# Nanobody substitutions at the surface of a ricin B lectin domain

The binder covers a patch of strands and adjoining loops, where aromatic and aliphatic side chains lie beside the target's first residue and its acidic C-terminal tail. The target is a ricin B lectin domain-containing protein from Blattodea, possibly a single domain of it, and the binder is a nanobody (VHH). All structures and outcomes here are computed, and none comes from an experiment.

Target sequence: MTFYIQSVHSGKYLDVKDNNENPGAEVIIYDFHGGKNQQWKYKDGMIISKLNGLALDIQGGSENGKIILWDKHGGDNQKWHFDEDFTIRSGLGFVLDVEKSATDNNSGLLAFSKHGKDNQKFRIVPADD

Starting nanobody: ELQLVESGGGLVQAGGSLTVSCAASGFTFENYAMGWSRQAPGKERELVAYIIFFSYARYEDTVKGRFTISRDNAKNTLYLQMNSLKPEDTAMYYCARLKGRNLKVDYWGQGTQVTVSG

Here is the predicted structure of the unmutated complex.
Amino acid sequence: MTFYIQSVHSGKYLDVKDNNENPGAEVIIYDFHGGKNQQWKYKDGMIISKLNGLALDIQGGSENGKIILWDKHGGDNQKWHFDEDFTIRSGLGFVLDVEKSATDNNSGLLAFSKHGKDNQKFRIVPADD
Amino acid sequence: ELQLVESGGGLVQAGGSLTVSCAASGFTFENYAMGWSRQAPGKERELVAYIIFFSYARYEDTVKGRFTISRDNAKNTLYLQMNSLKPEDTAMYYCARLKGRNLKVDYWGQGTQVTVSG
């Protein structure tokens, strides 16, 4: 199933910056447009980009790690859980976080300790037509 | 042909439990968000629970903590476990296939009646 990931804080969507198809591609928030670089699949605990088949990844596998796309390997820095409090929690225990509570297009994401503010809250939005 | 066939409804006492099921066919089940809607007498249908994948479930506040939606993608089956049932849960329960960002129902089943007495 294909879906979008919407930030509760800004209403914007997780987006692969510049349609970058390569490992290390940055993940940002951006206005909705529905392109493949805003489309995701969830398989084997990984969040996979429809653009390039790469996995949502915590760079360096640590707190404050930048959110990027990387080759699938299934490690804890590529495993994600959708919790009832709208957080998206990694296998490392850190959650997706829009850096500095930003609302602007092109703002980045990082892995951070959960604090419960809206910049760590996301909605999964179906895109199956 | 697309089919959603609900089963498992019945009469149950307040405080009791019941599981309803929906057998899906004629489409790639795992590619769709699925949900349960209910219609009480004289009321509009309301989506009370939906599930995306096998692990992303959301609930209306009136059923949160009492109802659990689940799915088995290998068996093309959707479930709703209903606990601590109340008379206000009495309704026809419909399996629903959901589409798009607004979670619009694009196909309904025939429904299964759940009646909570007491």

Numbering runs sequentially along each chain, without an antibody scheme. Target residues are identified as such, and all others belong to the nanobody, whose binding loops are CDR1, CDR2 and CDR3. Each design is made from and compared with the parent sequence, the best one so far.

## CDR1 and CDR2 over the target's N-terminus and strands

Problem: What follows from changing N to Y at position 31, Y to H at position 32 and A to L at position 33, all in CDR1?

Solution: The design ranks lower and is set aside. The original residues only graze target M1, with A33 also near target P126, and the variant cannot be placed reliably. Larger side chains at 31 or 33 may crowd this edge, but their effects are not separable from the change at 32.

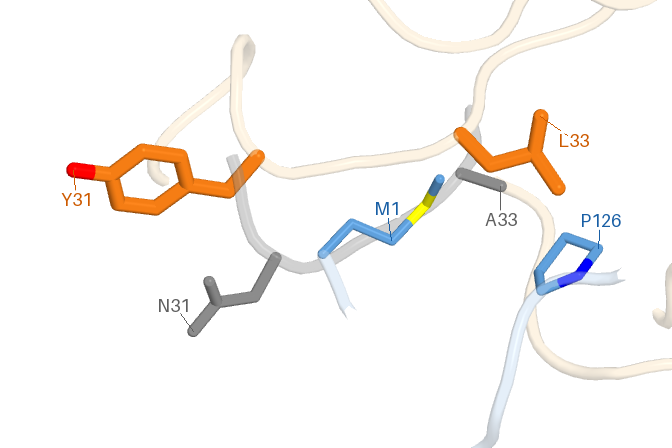
A to L at position 33 and N to Y at position 31, with old side chains in gray, new ones in orange, and target M1 and P126 in blue. Only one of the repeated predictions is pictured each time, with dashes for its possible hydrogen bonds; only those that persist from model to model count as bonds in the text.

Problem: How does Y to F at position 56, in CDR2, affect the complex?

Solution: It is predicted to destabilize the complex, so tyrosine stays. Y56 rests against target F82 and I124 and hydrogen-bonds to the latter's backbone, whereas the variant has no dependable modelled position. Phenylalanine lacks only the hydroxyl, which suggests that this group helps anchor the loop.

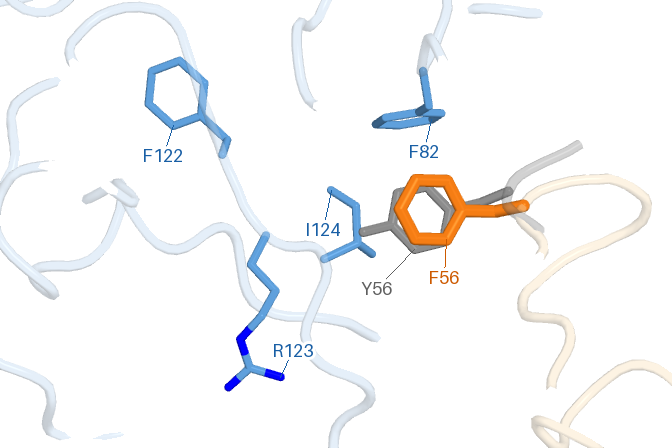
Y to F at position 56, with target F82, F122, R123 and I124.

## The acidic tail and the hydrophobic patch

Problem: How does a design fare with N to D at position 31 in CDR1, plus L to P at position 98 and K to Y at position 99 in CDR3?

Solution: It ranks far higher and becomes the parent sequence. D31 keeps a light touch on target M1 and adds one on target D128. P98 brushes target P126 and D128, where leucine had no lasting contact, and Y99 lies against target D128 and D129, where lysine met only the latter.

Nearby, R97 gains a hydrogen bond to the backbone of target D129, and the backbones of G100 and target P126 pair up. R101 loses its contacts with target Y4, Y13 and V125. Proline may restrain CDR3 in a useful shape, though no single substitution can take the credit.

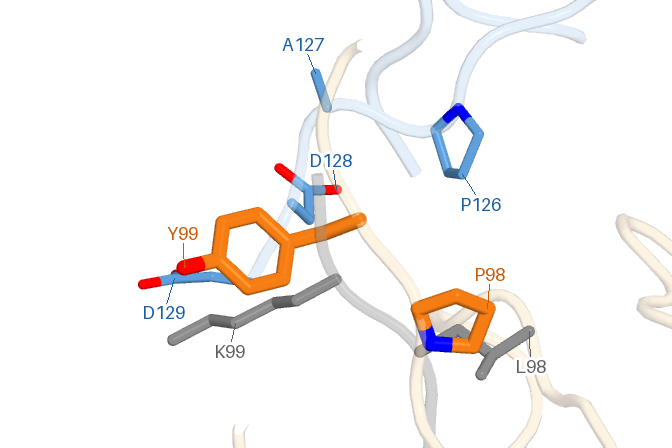
K to Y at position 99 and L to P at position 98, beside target P126, A127, D128 and D129.

Problem: What happens with A to Y at position 33, F to V at position 53 and P to L at position 98, one in each CDR?

Solution: The combination is computed to be strongly unfavorable and is dropped. In the parent sequence, A33 sits on target P126, F53 covers target M1, F3, Y42 and F82, and P98 skims the tail. The variant yields no trustworthy arrangement, so crowding by tyrosine, poor filling by valine and a looser CDR3 all remain possible causes.

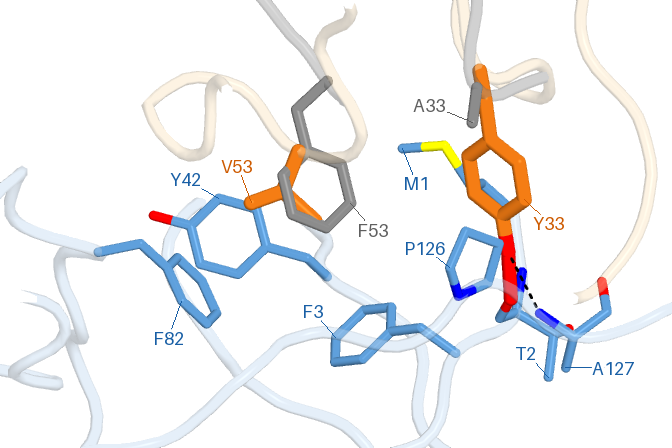
F to V at position 53 and A to Y at position 33, near target M1, F3, Y42, F82 and P126.

Problem: What is the effect of F to I at position 53 with F to P at position 54, both in CDR2?

Solution: The pair is predicted to stabilize the complex and is carried forward. I53 keeps the contacts with target M1, Y42 and F82 but gives up target F3. Neither residue at 54 touches the target consistently.

In CDR3, R101 recovers target Y4 and V125 and its hydrogen bond to target Y13. R97 and Y99 let go of target D129, and G100 loses its bond to target P126. Isoleucine may fit the hydrophobic patch better, or proline may reshape CDR2.

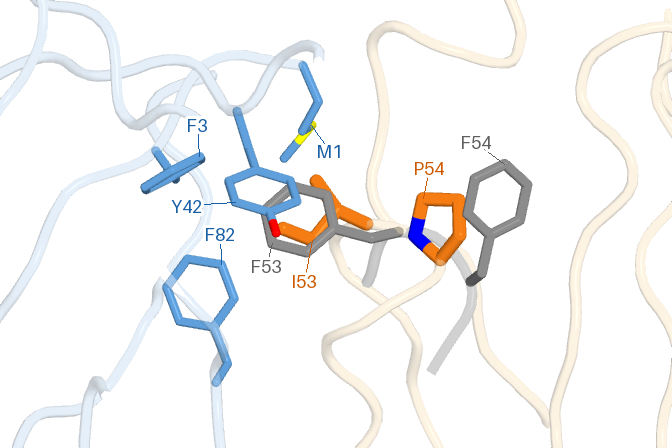
F to I at position 53 and F to P at position 54, with target M1, F3, Y42 and F82.

## CDR2 and CDR3 along the strands and tail

Problem: Where does Y to N at position 56, in CDR2, rank?

Solution: It ranks far lower and is not kept. Asparagine still meets target I124, but loses the backbone hydrogen bond and the contact with target F82. The bond from R101 to target Y13 also disappears. A short polar side chain probably cannot span the distance that tyrosine does.

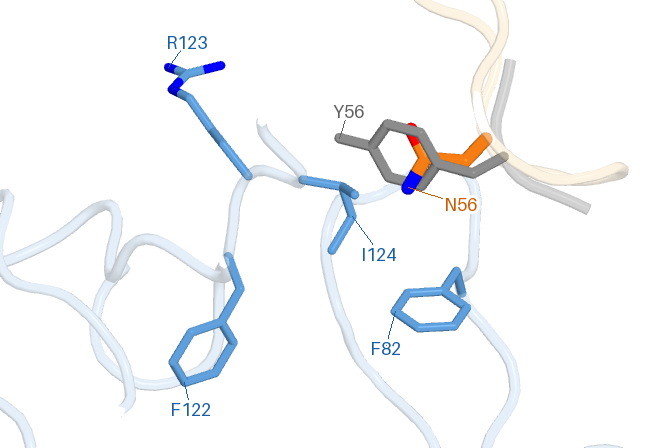
Y to N at position 56, among target F82, F122, R123 and I124.

Problem: What does Y to K at position 99, restoring the starting residue in CDR3, do?

Solution: By the model, this design is more likely to bind, and it becomes the parent sequence. Y99 by now only grazes target D128, while lysine settles against it. A flexible, positive side chain plausibly suits the acidic tail. The earlier gain involving Y99 may therefore have come from its companions, although CDR2 has changed since then.

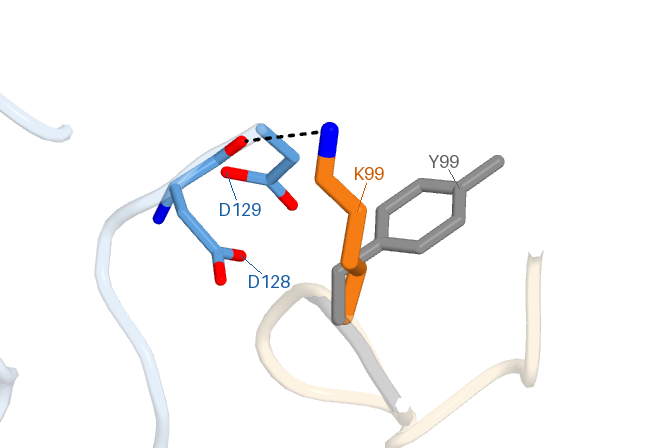
Y to K at position 99, beside target D128 and D129.

Problem: How does the complex respond to S to A at position 55 and R to Y at position 58 in CDR2, with P to A at position 98 in CDR3?

Solution: These substitutions are predicted to destabilize it greatly, and none is retained. A55 sits more closely on target Y42 and F82 than serine does. Y58 keeps target F86 but lacks arginine's hydrogen bond to the backbone of target D83, and A98 loses proline's light contact with the tail. The missing bond or a more mobile CDR3 may outweigh the added packing.

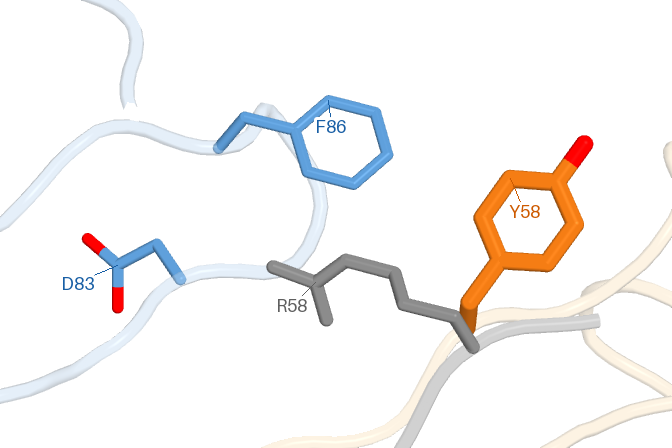
R to Y at position 58, with target D83 and F86.

Problem: What comes of I to L at position 53 in CDR2 and N to R at position 102 in CDR3?

Solution: The design ranks about the same, and the parent sequence stands. Leucine covers target M1, Y42 and F82 as isoleucine does, and adds target F3 without evident benefit. Position 102 has no persistent contact either way. The patch seems to accept both of these similarly sized aliphatic residues.

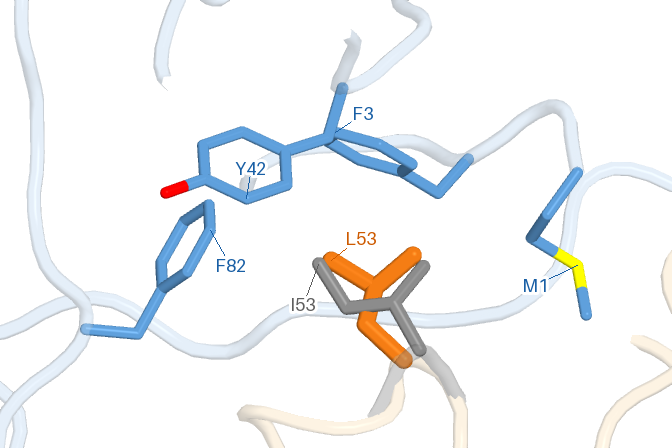
I to L at position 53, against target M1, F3, Y42 and F82.

Problem: How does Y to L at position 32 in CDR1 fare alongside S to Y at position 55 and Y to K at position 56 in CDR2?

Solution: The model finds this design much less likely to bind, and it is discarded. Y32 and S55 make only glancing contacts in the parent sequence, while Y56 holds target F82 and I124. No reliable placement emerges for the variant. Losing Y56 could be enough, but bulk at 55 or the change at 32 may contribute.

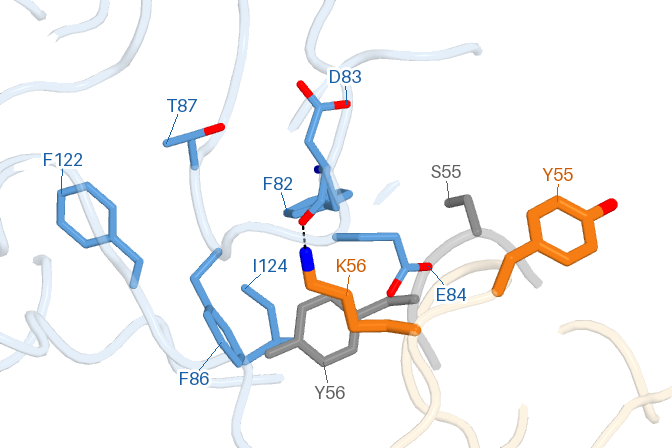
Y to K at position 56 and S to Y at position 55, near target F82, D83, F86 and I124.

Problem: What results from I to W at position 52 in CDR2, with G to I at position 100 and L to F at position 103 in CDR3?

Solution: The set is computed to be highly unfavorable and goes no further. In the parent sequence, I52 nestles against target M1, I124 and P126, L103 also meets that proline, and the G100 backbone hydrogen-bonds to target D128. The variant's geometry is uncertain, but every replacement is larger, so crowding is a reasonable guess.

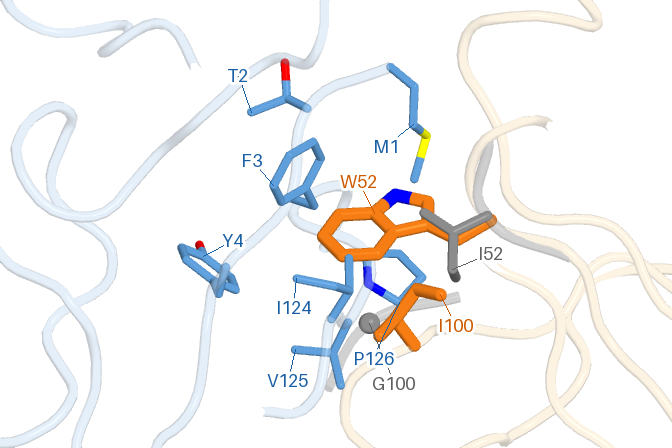
I to W at position 52 and G to I at position 100, laid onto the parent sequence's pose, with target M1, F3, I124 and P126.

Problem: Where does I to F at position 53 in CDR2 rank when paired with N to R at position 102 in CDR3?

Solution: It ranks lower, so I53 and N102 remain. Phenylalanine keeps target Y42 and F82 and trades target M1 for target F3 and I124, while R102 makes no steady contact. G100 gains a backbone bond to target P126, but R101 loses target Y4 and its bond to target Y13. Since the design with L53 and R102 ranks level with the parent sequence, the ring is the likely cause, perhaps by shifting how CDR3 sits.

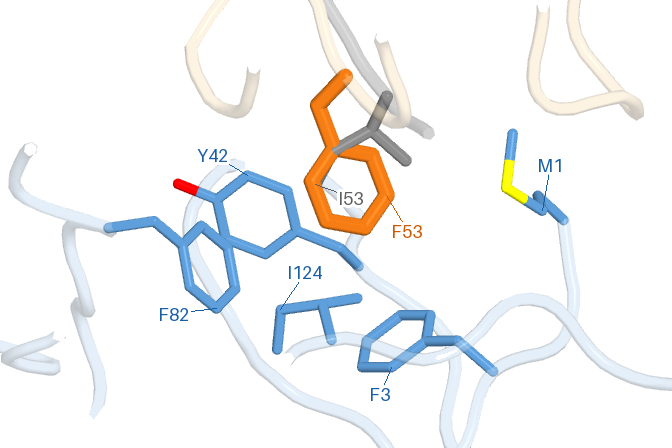
I to F at position 53, with target M1, F3, Y42, F82 and I124.

## The aromatic surfaces flanking the target's C-terminal strand

Problem: What does Y to F at position 56 do in the present parent sequence?

Solution: It is predicted to destabilize the complex severely and is rejected. F56 still touches target I124 but loses both the backbone hydrogen bond and target F82. The hydroxyl apparently helps seat the ring as well as supplying a bond.

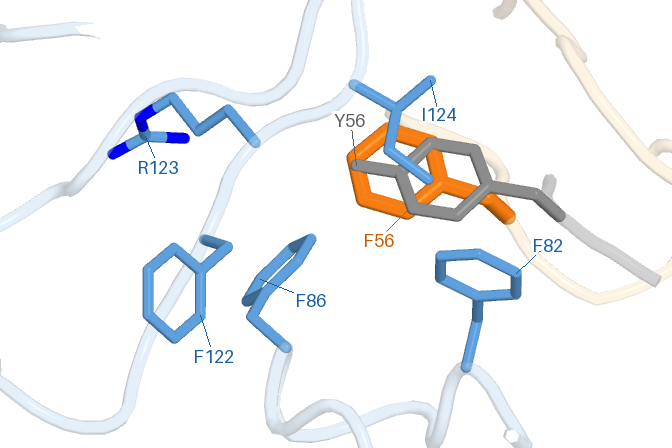
Y to F at position 56, beside target F82, F86, F122 and I124.

Problem: How does R to K at position 101, in CDR3, fare?

Solution: The design ranks far lower, and arginine stays. R101 lies against target Y4, Y13, F32 and V125 and hydrogen-bonds to target Y13. Lysine only brushes target Y13 and V125. Both are positive, so the difference probably comes from arginine's flat guanidinium group, which can lie against aromatic rings while donating hydrogen bonds.

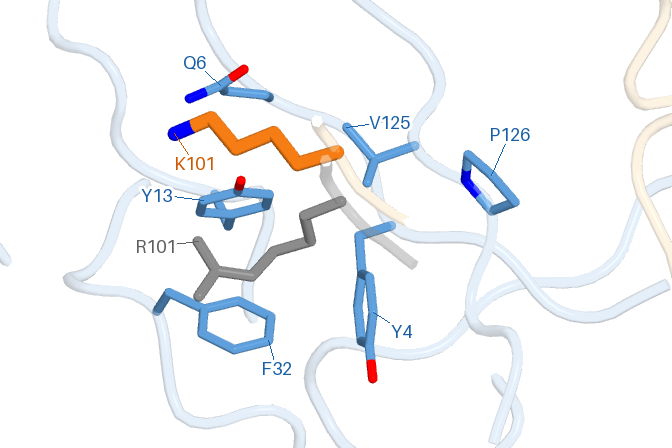
R to K at position 101, among target Y4, Y13, F32 and V125.

Problem: What is the effect of Y to R at position 56, in CDR2?

Solution: It is computed to be very unfavorable and is not adopted. Arginine keeps target F82 and I124, adds target F86, and exchanges tyrosine's hydrogen bond for bonds to the backbone of target D83, F86, T87 and F122. I52 gains target V125, and S55 bonds to the backbone of target F82.

However, R58 comes near the like charge of target R123, I53 leaves target M1, and R101 loses its bond to target Y13. These changes, or the cost of burying a charge, may outweigh the gains. The new contacts alone would not predict this outcome.

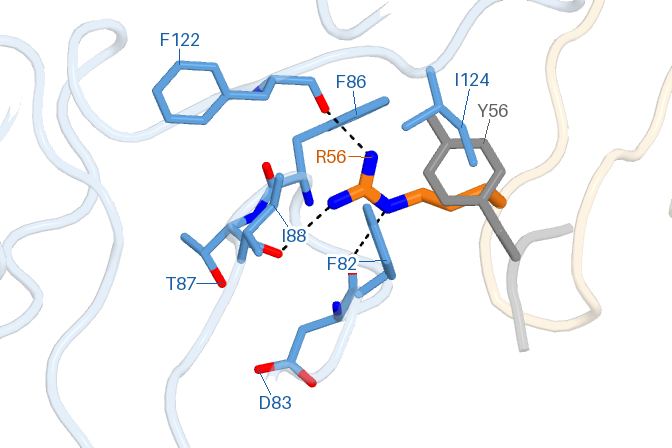
Y to R at position 56, with target F82, D83, F86, T87, F122 and I124.

Problem: What happens with E to W at position 30 in CDR1, plus Y to L at position 56 and R to W at position 58 in CDR2?

Solution: By the model, binding is far less likely, and the parent sequence is unchanged. E30 hardly reaches target M1, whereas Y56 and R58 hydrogen-bond to the backbone of target I124 and D83, respectively. The variant finds no convincing position. Hydrophobic bulk probably cannot replace those bonds, though a cost from W30 is not excluded.

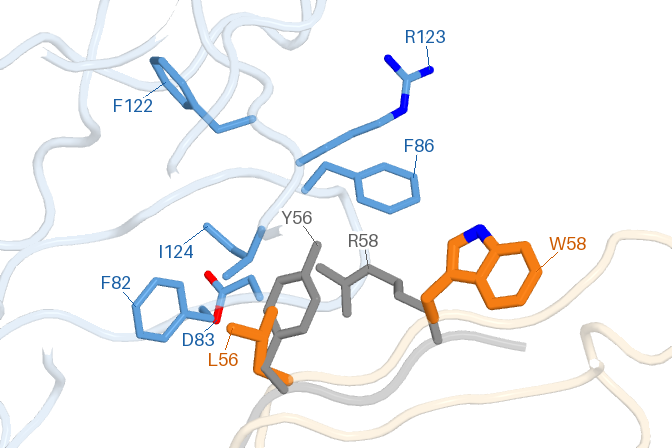
Y to L at position 56 and R to W at position 58, near target F82, D83, F86 and I124.

Problem: How does R to M at position 58 in CDR2 combine with R to A at position 101 in CDR3?

Solution: Together they are predicted to destabilize the complex greatly, so both arginines remain. Methionine lies against target F86 and R123 without the bond to target D83. Alanine only skims target Y13, R123, V125 and P126, giving up arginine's aromatic packing and hydrogen bond. G100 gains a backbone bond to target P126, and I53 loses target M1. The lysine result suggests that position 101 could explain much of the drop.

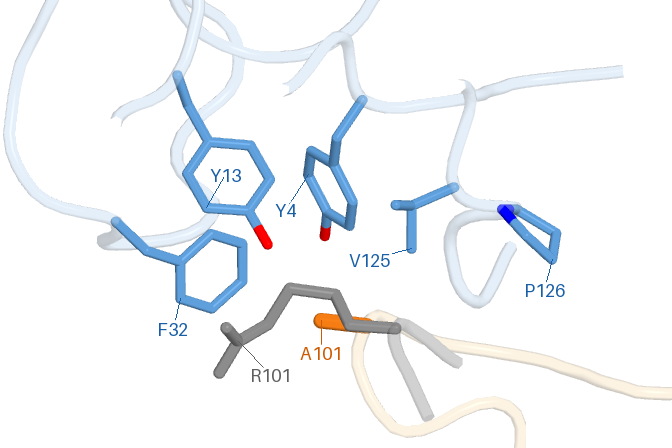
R to A at position 101, with target Y4, Y13, F32, V125 and P126.

Problem: Where does a design with I to F at position 52 in CDR2 and G to M at position 100 in CDR3 rank?

Solution: It ranks far lower and is set aside. The fit of I52 against target M1, I124 and P126 and the bond from G100 to target D128 give way to a poorly defined complex. A ring may be too large at 52, or the loop may need glycine's backbone freedom at 100.

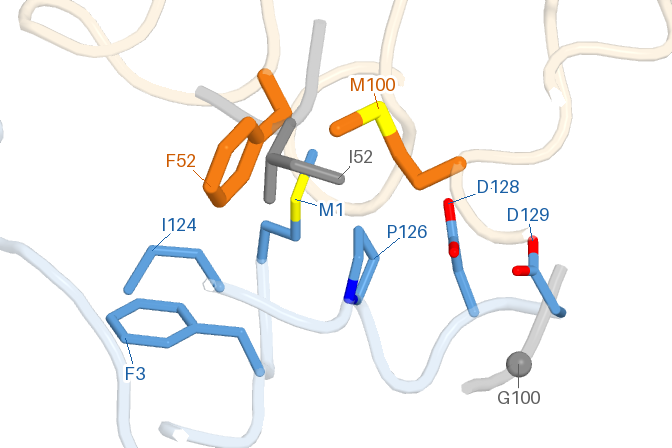
I to F at position 52 and G to M at position 100, near target M1, I124, P126 and D128.

## The whole interface

The best design ranks far higher than the start. It carries N to D at position 31, F to I at position 53, F to P at position 54 and L to P at position 98, with lysine back at 99.

Its sequence: ELQLVESGGGLVQAGGSLTVSCAASGFTFEDYAMGWSRQAPGKERELVAYIIIPSYARYEDTVKGRFTISRDNAKNTLYLQMNSLKPEDTAMYYCARPKGRNLKVDYWGQGTQVTVSG

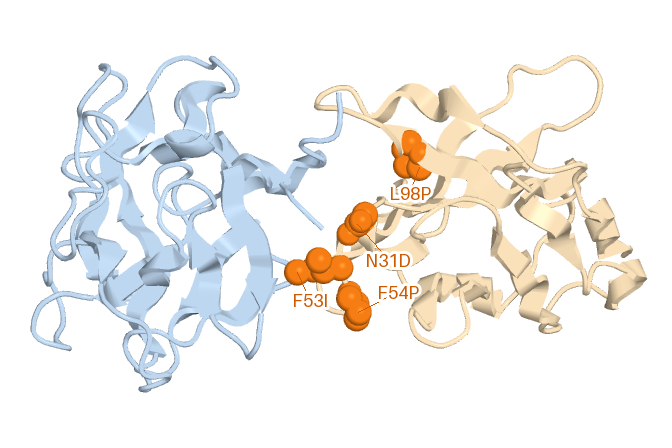
The final complex, with the target in pale blue, the binder in pale orange and side chains that differ from the start as orange spheres.

The predictions most clearly favor tyrosine at 56, with its ring on target F82 and I124 and its hydroxyl reaching the backbone, and arginine at 101, among target Y4, Y13 and F32. They also prefer lysine to tyrosine at 99, beside target D128. Single substitutions support each of these choices.

On the less direct evidence of combined substitutions, they favor isoleucine or leucine at 53 on the hydrophobic patch, arginine at 58 against target D83 and F86, and glycine at 100. A33, I52 and L103 supply modestly sized nonpolar side chains around target P126. D31, P54 and P98 accompany gains, though their separate contributions are unknown.

The predictions argue against adding bulk around target P126, replacing Y56 or R101 even with a close chemical relative, and seeking extra contacts in one loop at the expense of those in another.